A minibinder against a Eubacteriales phosphoribosyltransferase domain-containing protein

We start with a minibinder of 65 residues and three helices, which lays its third helix across the target, a phosphoribosyltransferase domain-containing protein from Eubacteriales. Nothing here is measured at the bench: structures and outcomes alike are computed predictions.

The target sequence is: METVKAFRKEVAKITRALWYTDEEACVFCGRENGPICPACTTDYLHPELGRCKGCGKLIAITKLRCLDCEAGKGPKQLDQVTAWGHYSGGVREFVQNVKFNAHPREVMKIARPFSDWAIRQLPAADGIVAVPMHATRLAERGYNQAEVISSALHWELGLSILPGVERIEPTASQVPLSRQERLHNLQGAFVVRQPEYLEGRSVWLVDDVTTTGATLEAVAEVLRSSGVRSIFGLCLAAGLEKKLVPSQI

The starting binder is: MRRRPTKEEVVSDIKFLLKYIDDPGVVKKVEKAMNSDDLDVKMNGLFRAHTYFQMYYLPRVKYGQ

The two are predicted to dock like this:
Amino acid sequence: METVKAFRKEVAKITRALWYTDEEACVFCGRENGPICPACTTDYLHPELGRCKGCGKLIAITKLRCLDCEAGKGPKQLDQVTAWGHYSGGVREFVQNVKFNAHPREVMKIARPFSDWAIRQLPAADGIVAVPMHATRLAERGYNQAEVISSALHWELGLSILPGVERIEPTASQVPLSRQERLHNLQGAFVVRQPEYLEGRSVWLVDDVTTTGATLEAVAEVLRSSGVRSIFGLCLAAGLEKKLVPSQI
Amino acid sequence: MRRRPTKEEVVSDIKFLLKYIDDPGVVKKVEKAMNSDDLDVKMNGLFRAHTYFQMYYLPRVKYGQ
Repeated sequence: METVKAFRKEVAKITRALWYTDEEACVFCGRENGPICPACTTDYLHPELGRCKGCGKLIAITKLRCLDCEAGKGPKQLDQVTAWGHYSGGVREFVQNVKFNAHPREVMKIARPFSDWAIRQLPAADGIVAVPMHATRLAERGYNQAEVISSALHWELGLSILPGVERIEPTASQVPLSRQERLHNLQGAFVVRQPEYLEGRSVWLVDDVTTTGATLEAVAEVLRSSGVRSIFGLCLAAGLEKKLVPSQI
Repeated sequence: MRRRPTKEEVVSDIKFLLKYIDDPGVVKKVEKAMNSDDLDVKMNGLFRAHTYFQMYYLPRVKYGQ
């Protein structure tokens, strides 16, 4: 009991050291006080738009699903998918800095606003599953951005991390492919090694970006086969449905 | 408001977390970062160690032990 309390106190101290900075600028523009200024909220997070329940794409707020998902072309293994913002401009740069320039700590700056938003968008879950990265890619990059995001959600919300899903064998050819072809190309890319962590649970399935939903669908398929009850996709960013953008008015 | 930790504090925290990391590749990257003279590089190493600890060690203690 006392040893467990001392251990948890030390871990909390370390987490707090990673969390605090003296000053924060807006993570998307760098110019205003942060973590996210009102202008960047408008320009990239689009609180005026909806999210397709099937794939997370930003759409007109009056719709539940984008045109592709209405036509049966989207992922089918997820109960709902949502994304915080549009993958463009400052959000794209932020995601790319986390992904490629070895600045994973930038996620900590948006952890609270992202977490607060996410709990209003998705049903409660038993825990978080991060979309896994192949070991070869992980060795090259040194971290998995989905795991970084999941760690931030765990810290802010207290949701358990549910391990047991792995990525096997990199997909050799993925481009140019149709939406449906990309979904099939990822079949067999994921496996559940420890189904005892997952069986019977509801989960948030977390990744950094979704476009077609292909990666989420492939992971969701193996989660369903392992007896996961409910699967809710959660990403930092997704695409925007062009034909419904007000600029055509 | 908290201030940035010293290099010595970051190294101490990294060494604490390294006791709970069993992936040799992660250990190697964290140790390389810990040995850098650049505080931001050390902090990235601490962040890697902390992320691994939260994603792999803690859940398995809760469910596997």

Along that third helix, binder Met43, Leu46 and Phe47 gather around target Leu18, while binder Thr51, Met55 and Tyr56 meet the target helix carrying Glu147. The binder's first helix rests against target Phe7, Glu10 and Ile14, and its second reaches toward target Ala139 and Gly142. This design is our first lead, and each mutant is made from, and compared with, the current lead.

Mutant 1. We change binder asparagine 44 to valine, and predicted affinity decreases. Asn44, on the third helix, hydrogen-bonds to the backbone of target Ala102. Valine's branched, nonpolar side chain cannot make such a bond, and the mutant has no reliable placement on the target. This target loop probably prefers a polar partner, and Asn44 stays.

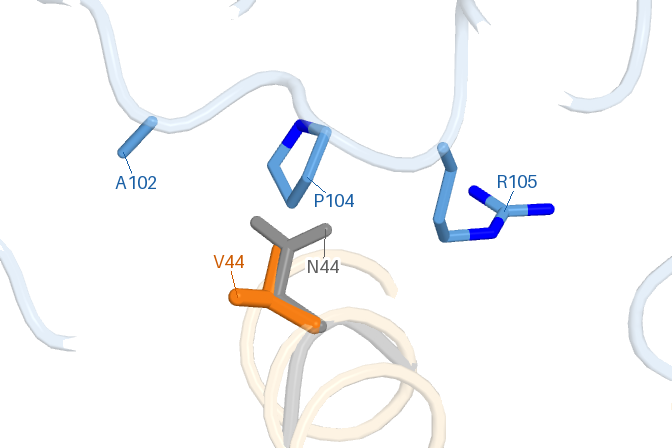
Asparagine 44 (gray) to valine (orange), with the mutant overlaid on the earlier design's pose and target Ala102, Pro104 and Arg105 in blue. Each close-up shows one of several predicted models, with close polar atoms joined by dashes; some don't hold up in repeat predictions, and the text doesn't count them.

Mutant 2. Changing methionine 1 to valine leaves predicted affinity about the same. Met1, at the tip of the binder's opening loop, only grazes target Thr21, and valine finds no lasting partner. Contacts appear elsewhere, from binder Arg2 to the backbone of target Arg16 and from binder Tyr63 to target Val4 and Arg8, but bring no evident benefit. The current lead stands.

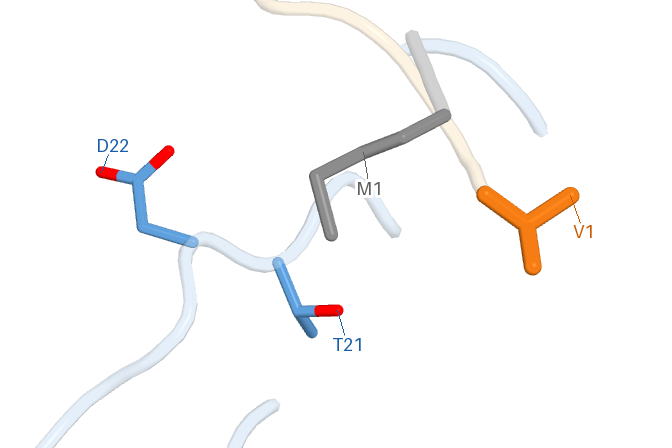
Methionine 1 to valine, beside target Thr21 and Asp22.

Mutant 3. Threonine 51 to lysine makes a far poorer predicted binder. Thr51 sits midway along the third helix, against target Glu147 and Val148. You might expect lysine to pair with the glutamate, but no dependable complex emerges. The likely explanation is that this spot has too little room for a long side chain. We keep threonine.

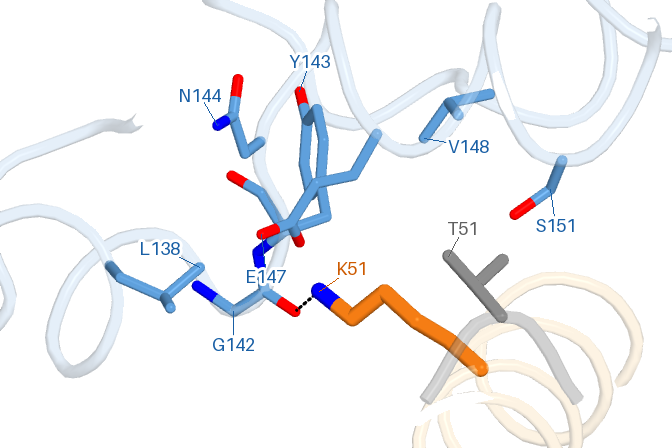
Threonine 51 to lysine, among target residues including Tyr143, Glu147, Val148 and Ser151.

Mutant 4. With phenylalanine 47 to valine, predicted affinity increases greatly. Phe47 touches target Leu18, Pro104, Arg105, Met108 and Val148, and valine keeps all of these but Val148. Nearby, binder Asn44 trades its bond to target Ala102 for one to the backbone of Arg105 and settles against His103 and Pro104, while binder Leu46 loses target Ile14. The ring may simply be too bulky for this largely nonpolar patch, with valine letting the helix seat better. This mutant becomes the current lead.

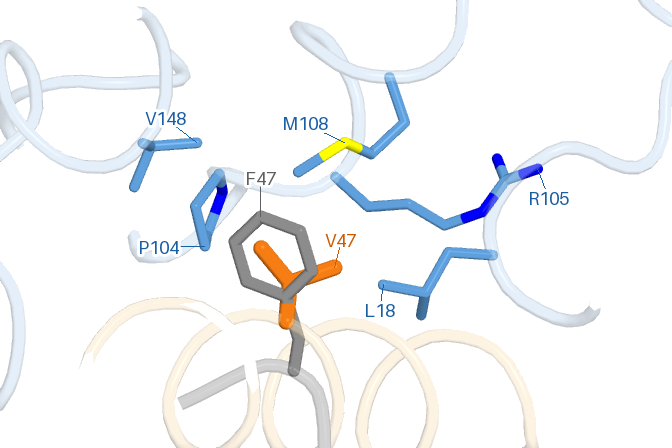
Phenylalanine 47 to valine, with target Leu18, Pro104, Arg105, Met108 and Val148.

Mutant 5. Next is asparagine 44 to tyrosine, a large predicted loss. In the current lead, Asn44 lies against target His103 and Pro104 and bonds to the Arg105 backbone. With tyrosine, the binder's position becomes uncertain. Tyrosine can hydrogen-bond too, but its hydroxyl sits beyond a large ring, presumably too far out for a loop this close. We leave the replacement behind.

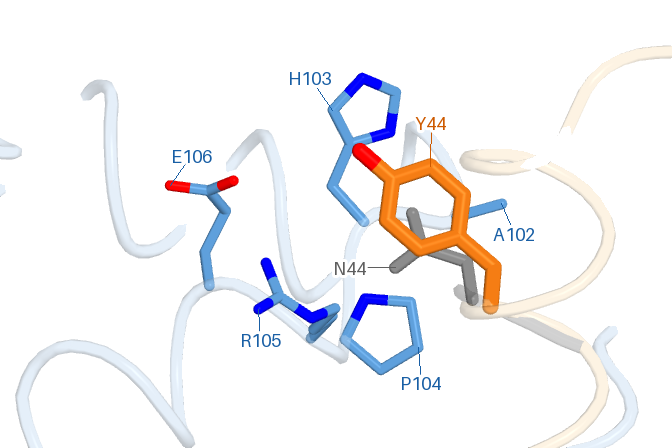
Asparagine 44 to tyrosine, along the target stretch from Ala102 to Glu106.

Mutant 6. Two replacements come together, phenylalanine 53 to isoleucine and leucine 58 to valine, and the result is a poorer predicted binder. Phe53 spans target Phe7 and Val11, whereas isoleucine reaches only Phe7. Position 58 merely brushes Phe7 with either side chain. Elsewhere, binder Leu46 and Tyr57 pick up target Ile14 and Phe7 respectively, and binder Arg48 slips off target Gly142. Uncovering Val11 is a plausible cause, though we cannot separate the replacements. Neither is kept.

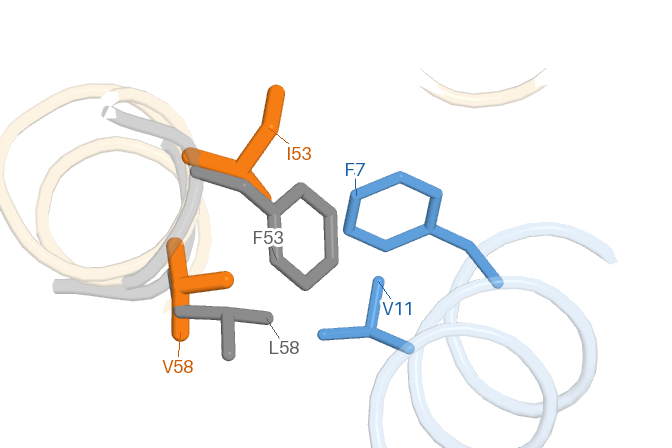
Phenylalanine 53 to isoleucine and leucine 58 to valine, near target Phe7 and Val11.

Mutant 7. When we change threonine 51 to methionine, predicted affinity decreases sharply. Threonine's fit against target Glu147 and Val148 gives way to a complex with no trustworthy arrangement. Methionine is uncharged, so charge alone cannot explain both this result and the one for lysine. What the two share is length, which strengthens the inference that space is tight. Thr51 remains.

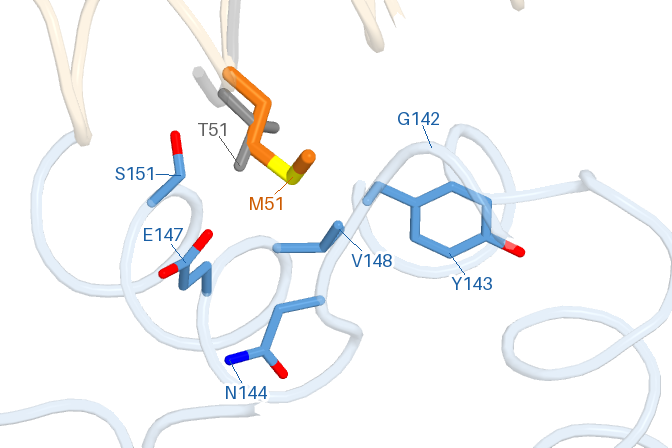
Threonine 51 to methionine, with target residues including Asn144, Glu147, Val148 and Ser151.

Mutant 8. Histidine 50 to threonine brings a predicted loss. From the third helix, His50 hydrogen-bonds to target Thr15 and leans on both Thr15 and Leu18. Threonine retains only Leu18, apparently lacking the reach for Thr15. Binder Gln54 gains a hydrogen bond to target Ser151, but binder Arg4 loses its bond to target Tyr20, and binder Asp13 its salt bridge to target Lys13, so the effect may extend beyond one site. We keep histidine.

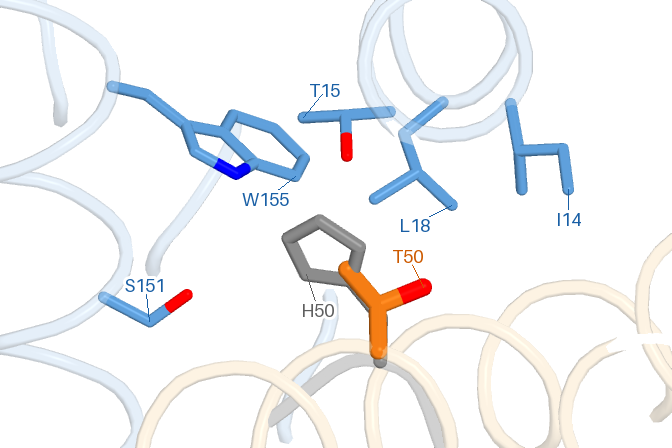
Histidine 50 to threonine, with target Ile14, Thr15, Leu18, Ser151 and Trp155.

Mutant 9. Aspartate 23 to phenylalanine, together with asparagine 44 to aspartate, gives a better predicted binder. Asp23, in the loop after the first helix, hardly reaches target Ala139, while phenylalanine covers the nonpolar Ala135, Leu138 and Ala139. Asp44 preserves asparagine's shape and contacts, adding a hydrogen bond to target His103 and a salt bridge to Arg105. Neighbours shift too: binder Val26 takes over from Tyr56 at target Leu138, and binder Asp40 from Met43 at target Arg105. Both replacements make chemical sense, but neither can be credited alone. Both enter the current lead.

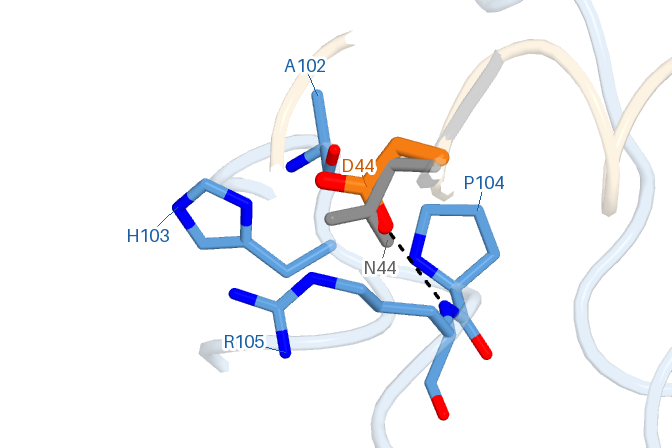
Asparagine 44 to aspartate, beside target Ala102, His103, Pro104 and Arg105.

Mutant 10. We change aspartate 13 to tryptophan, and predicted affinity holds roughly steady. On the first helix, Asp13 touches target Ile14 and forms a salt bridge with Lys13, but also sits near the negative Glu10. Tryptophan hydrogen-bonds to Glu10 and spreads over Lys13, Ile14 and Ala17. Farther off, binder Asp40 loses a salt bridge to target Arg105. Gains and losses may cancel, and Asp13 stays.

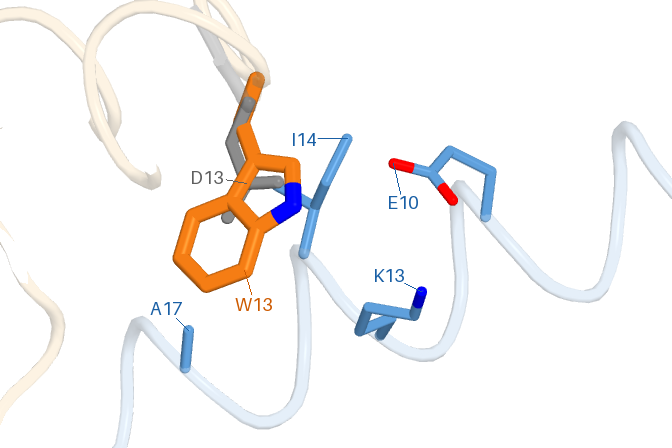
Aspartate 13 to tryptophan, facing target Glu10, Lys13, Ile14 and Ala17.

Mutant 11. Methionine 1 to arginine makes no appreciable difference to predicted affinity. Either side chain just skims target Thr21, and a contact gained between binder Val47 and target Val148 does not move the outcome. As with valine here, the end of the chain seems too peripheral to matter. The current lead is unchanged.

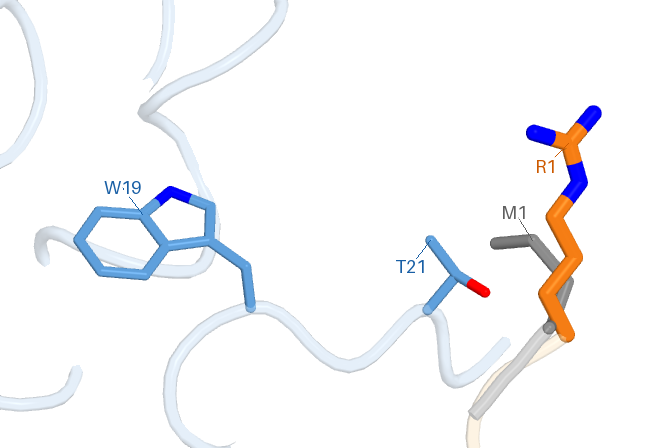
Methionine 1 to arginine, near target Trp19 and Thr21.

Mutant 12. Aspartate 13 to arginine yields a comparable predicted binder. Reversing the charge removes both the repulsion from target Glu10 and the salt bridge to Lys13, leaving arginine lying along Ile14 and Ala17. Binder Arg2 also comes near the like-charged target Arg16. Acidic, aromatic and basic residues fare alike at position 13, which suggests a tolerant site. We stay with aspartate.

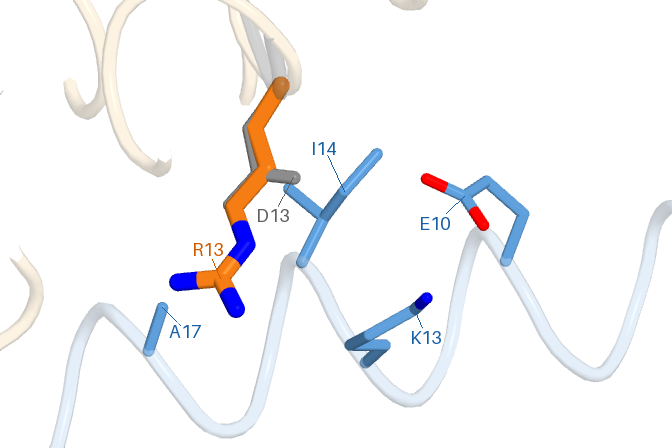
Aspartate 13 to arginine, with target Glu10, Lys13, Ile14 and Ala17.

Mutant 13. From arginine 48 to methionine we get a predicted gain. In the current lead, Arg48 on the third helix bonds to the backbone of target Arg141 and rests on Gly142 and Tyr143. Methionine gives up Arg141 and Gly142, keeps Tyr143 and adds Pro104. A flexible, nonpolar side chain plausibly suits these two rings better than a charged one, even at the cost of a hydrogen bond. Met48 is carried forward.

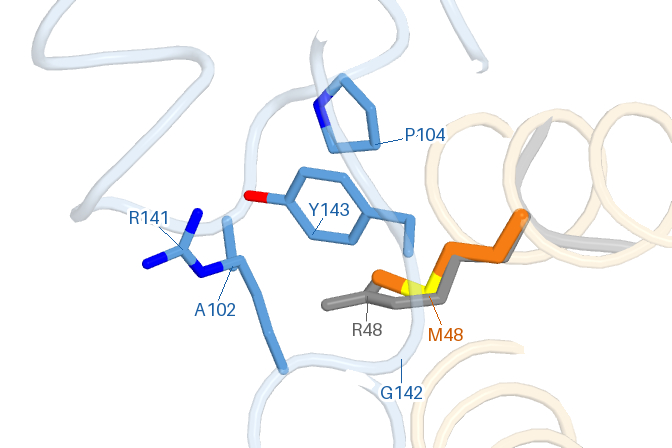
Arginine 48 to methionine, among target Ala102, Pro104, Arg141, Gly142 and Tyr143.

Mutant 14. With aspartate 40 to glutamate, predicted affinity is essentially unchanged. Asp40, early in the third helix, lies against target Arg105 and pairs with its charge. The longer glutamate keeps only the salt bridge. Meanwhile, binder Asp44 loses its own bridge to Arg105, and binder Arg4 its bridge to target Glu24, suggesting that neither is decisive. We retain Asp40.

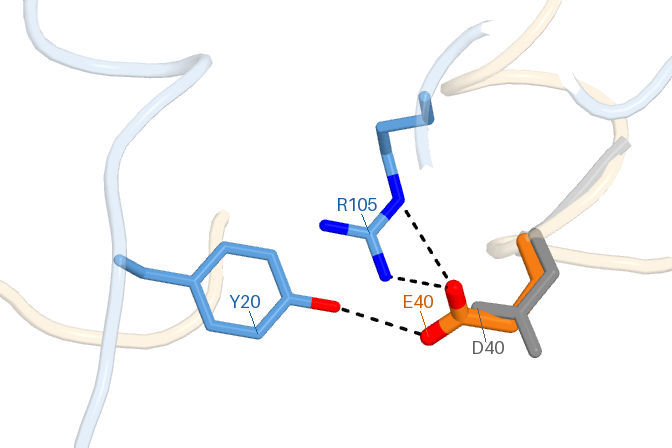
Aspartate 40 to glutamate, near target Tyr20 and Arg105.

Mutant 15. Aspartate 44 to leucine produces a much poorer predicted binder. Asp44 hydrogen-bonds to target His103 and the Arg105 backbone, and pairs with the Arg105 charge. Leucine has a similar branching shape but no polar group, and the mutant cannot be placed with any certainty. Taken with valine and tyrosine, this points to a site that wants both small size and polarity. Asp44 stays.

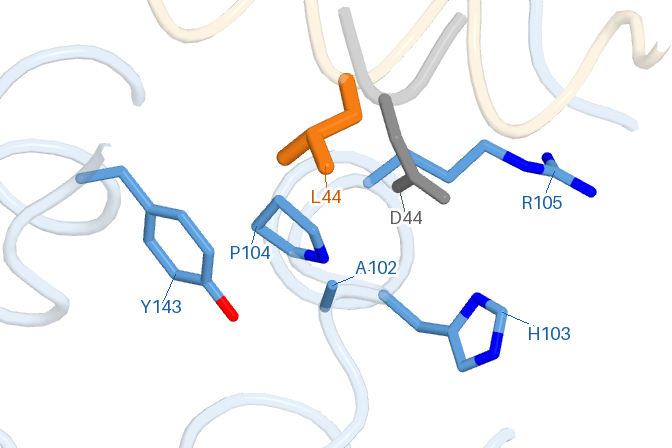
Aspartate 44 to leucine, with target Ala102 through Arg105 and Tyr143.

The best design of the series is therefore mutant 13, a far better predicted binder than the start. It carries Phe23, Asp44, Val47 and Met48, and its interface is modelled with confidence.

Its sequence is: MRRRPTKEEVVSDIKFLLKYIDFPGVVKKVEKAMNSDDLDVKMDGLVMAHTYFQMYYLPRVKYGQ

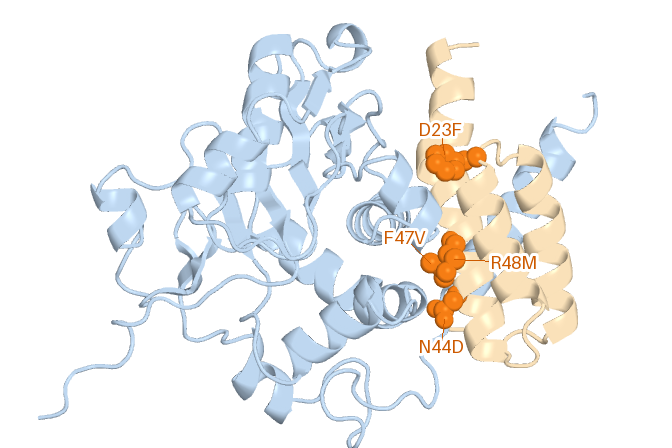
The whole final complex, with the target pale blue, the binder pale orange and the side chains that differ from the start as orange spheres.

So what does this target want? The predictions favor an interface carried by the binder's third helix, with side chains closely matched to the space available. The clearest preference among the kept replacements is compact valine over phenylalanine at 47, facing target Pro104 and Met108. Position 44 calls for a small polar residue such as aspartate, and 48 for nonpolar methionine between target Pro104 and Tyr143. Histidine is favored at 50, where it reaches target Thr15, and short threonine at 51, against target Glu147 and Val148.

Phenylalanines at binder positions 23 and 53 cover nonpolar patches around target Leu138 and Phe7, although the evidence for each comes from paired replacements. Positions 1, 13 and 40 tolerate the replacements tried, with no predicted gain. The predictions argue against nonpolar or bulky residues at 44, a large ring at 47, a shortened side chain at 50 and long side chains at 51, even when a nearby target charge looks inviting.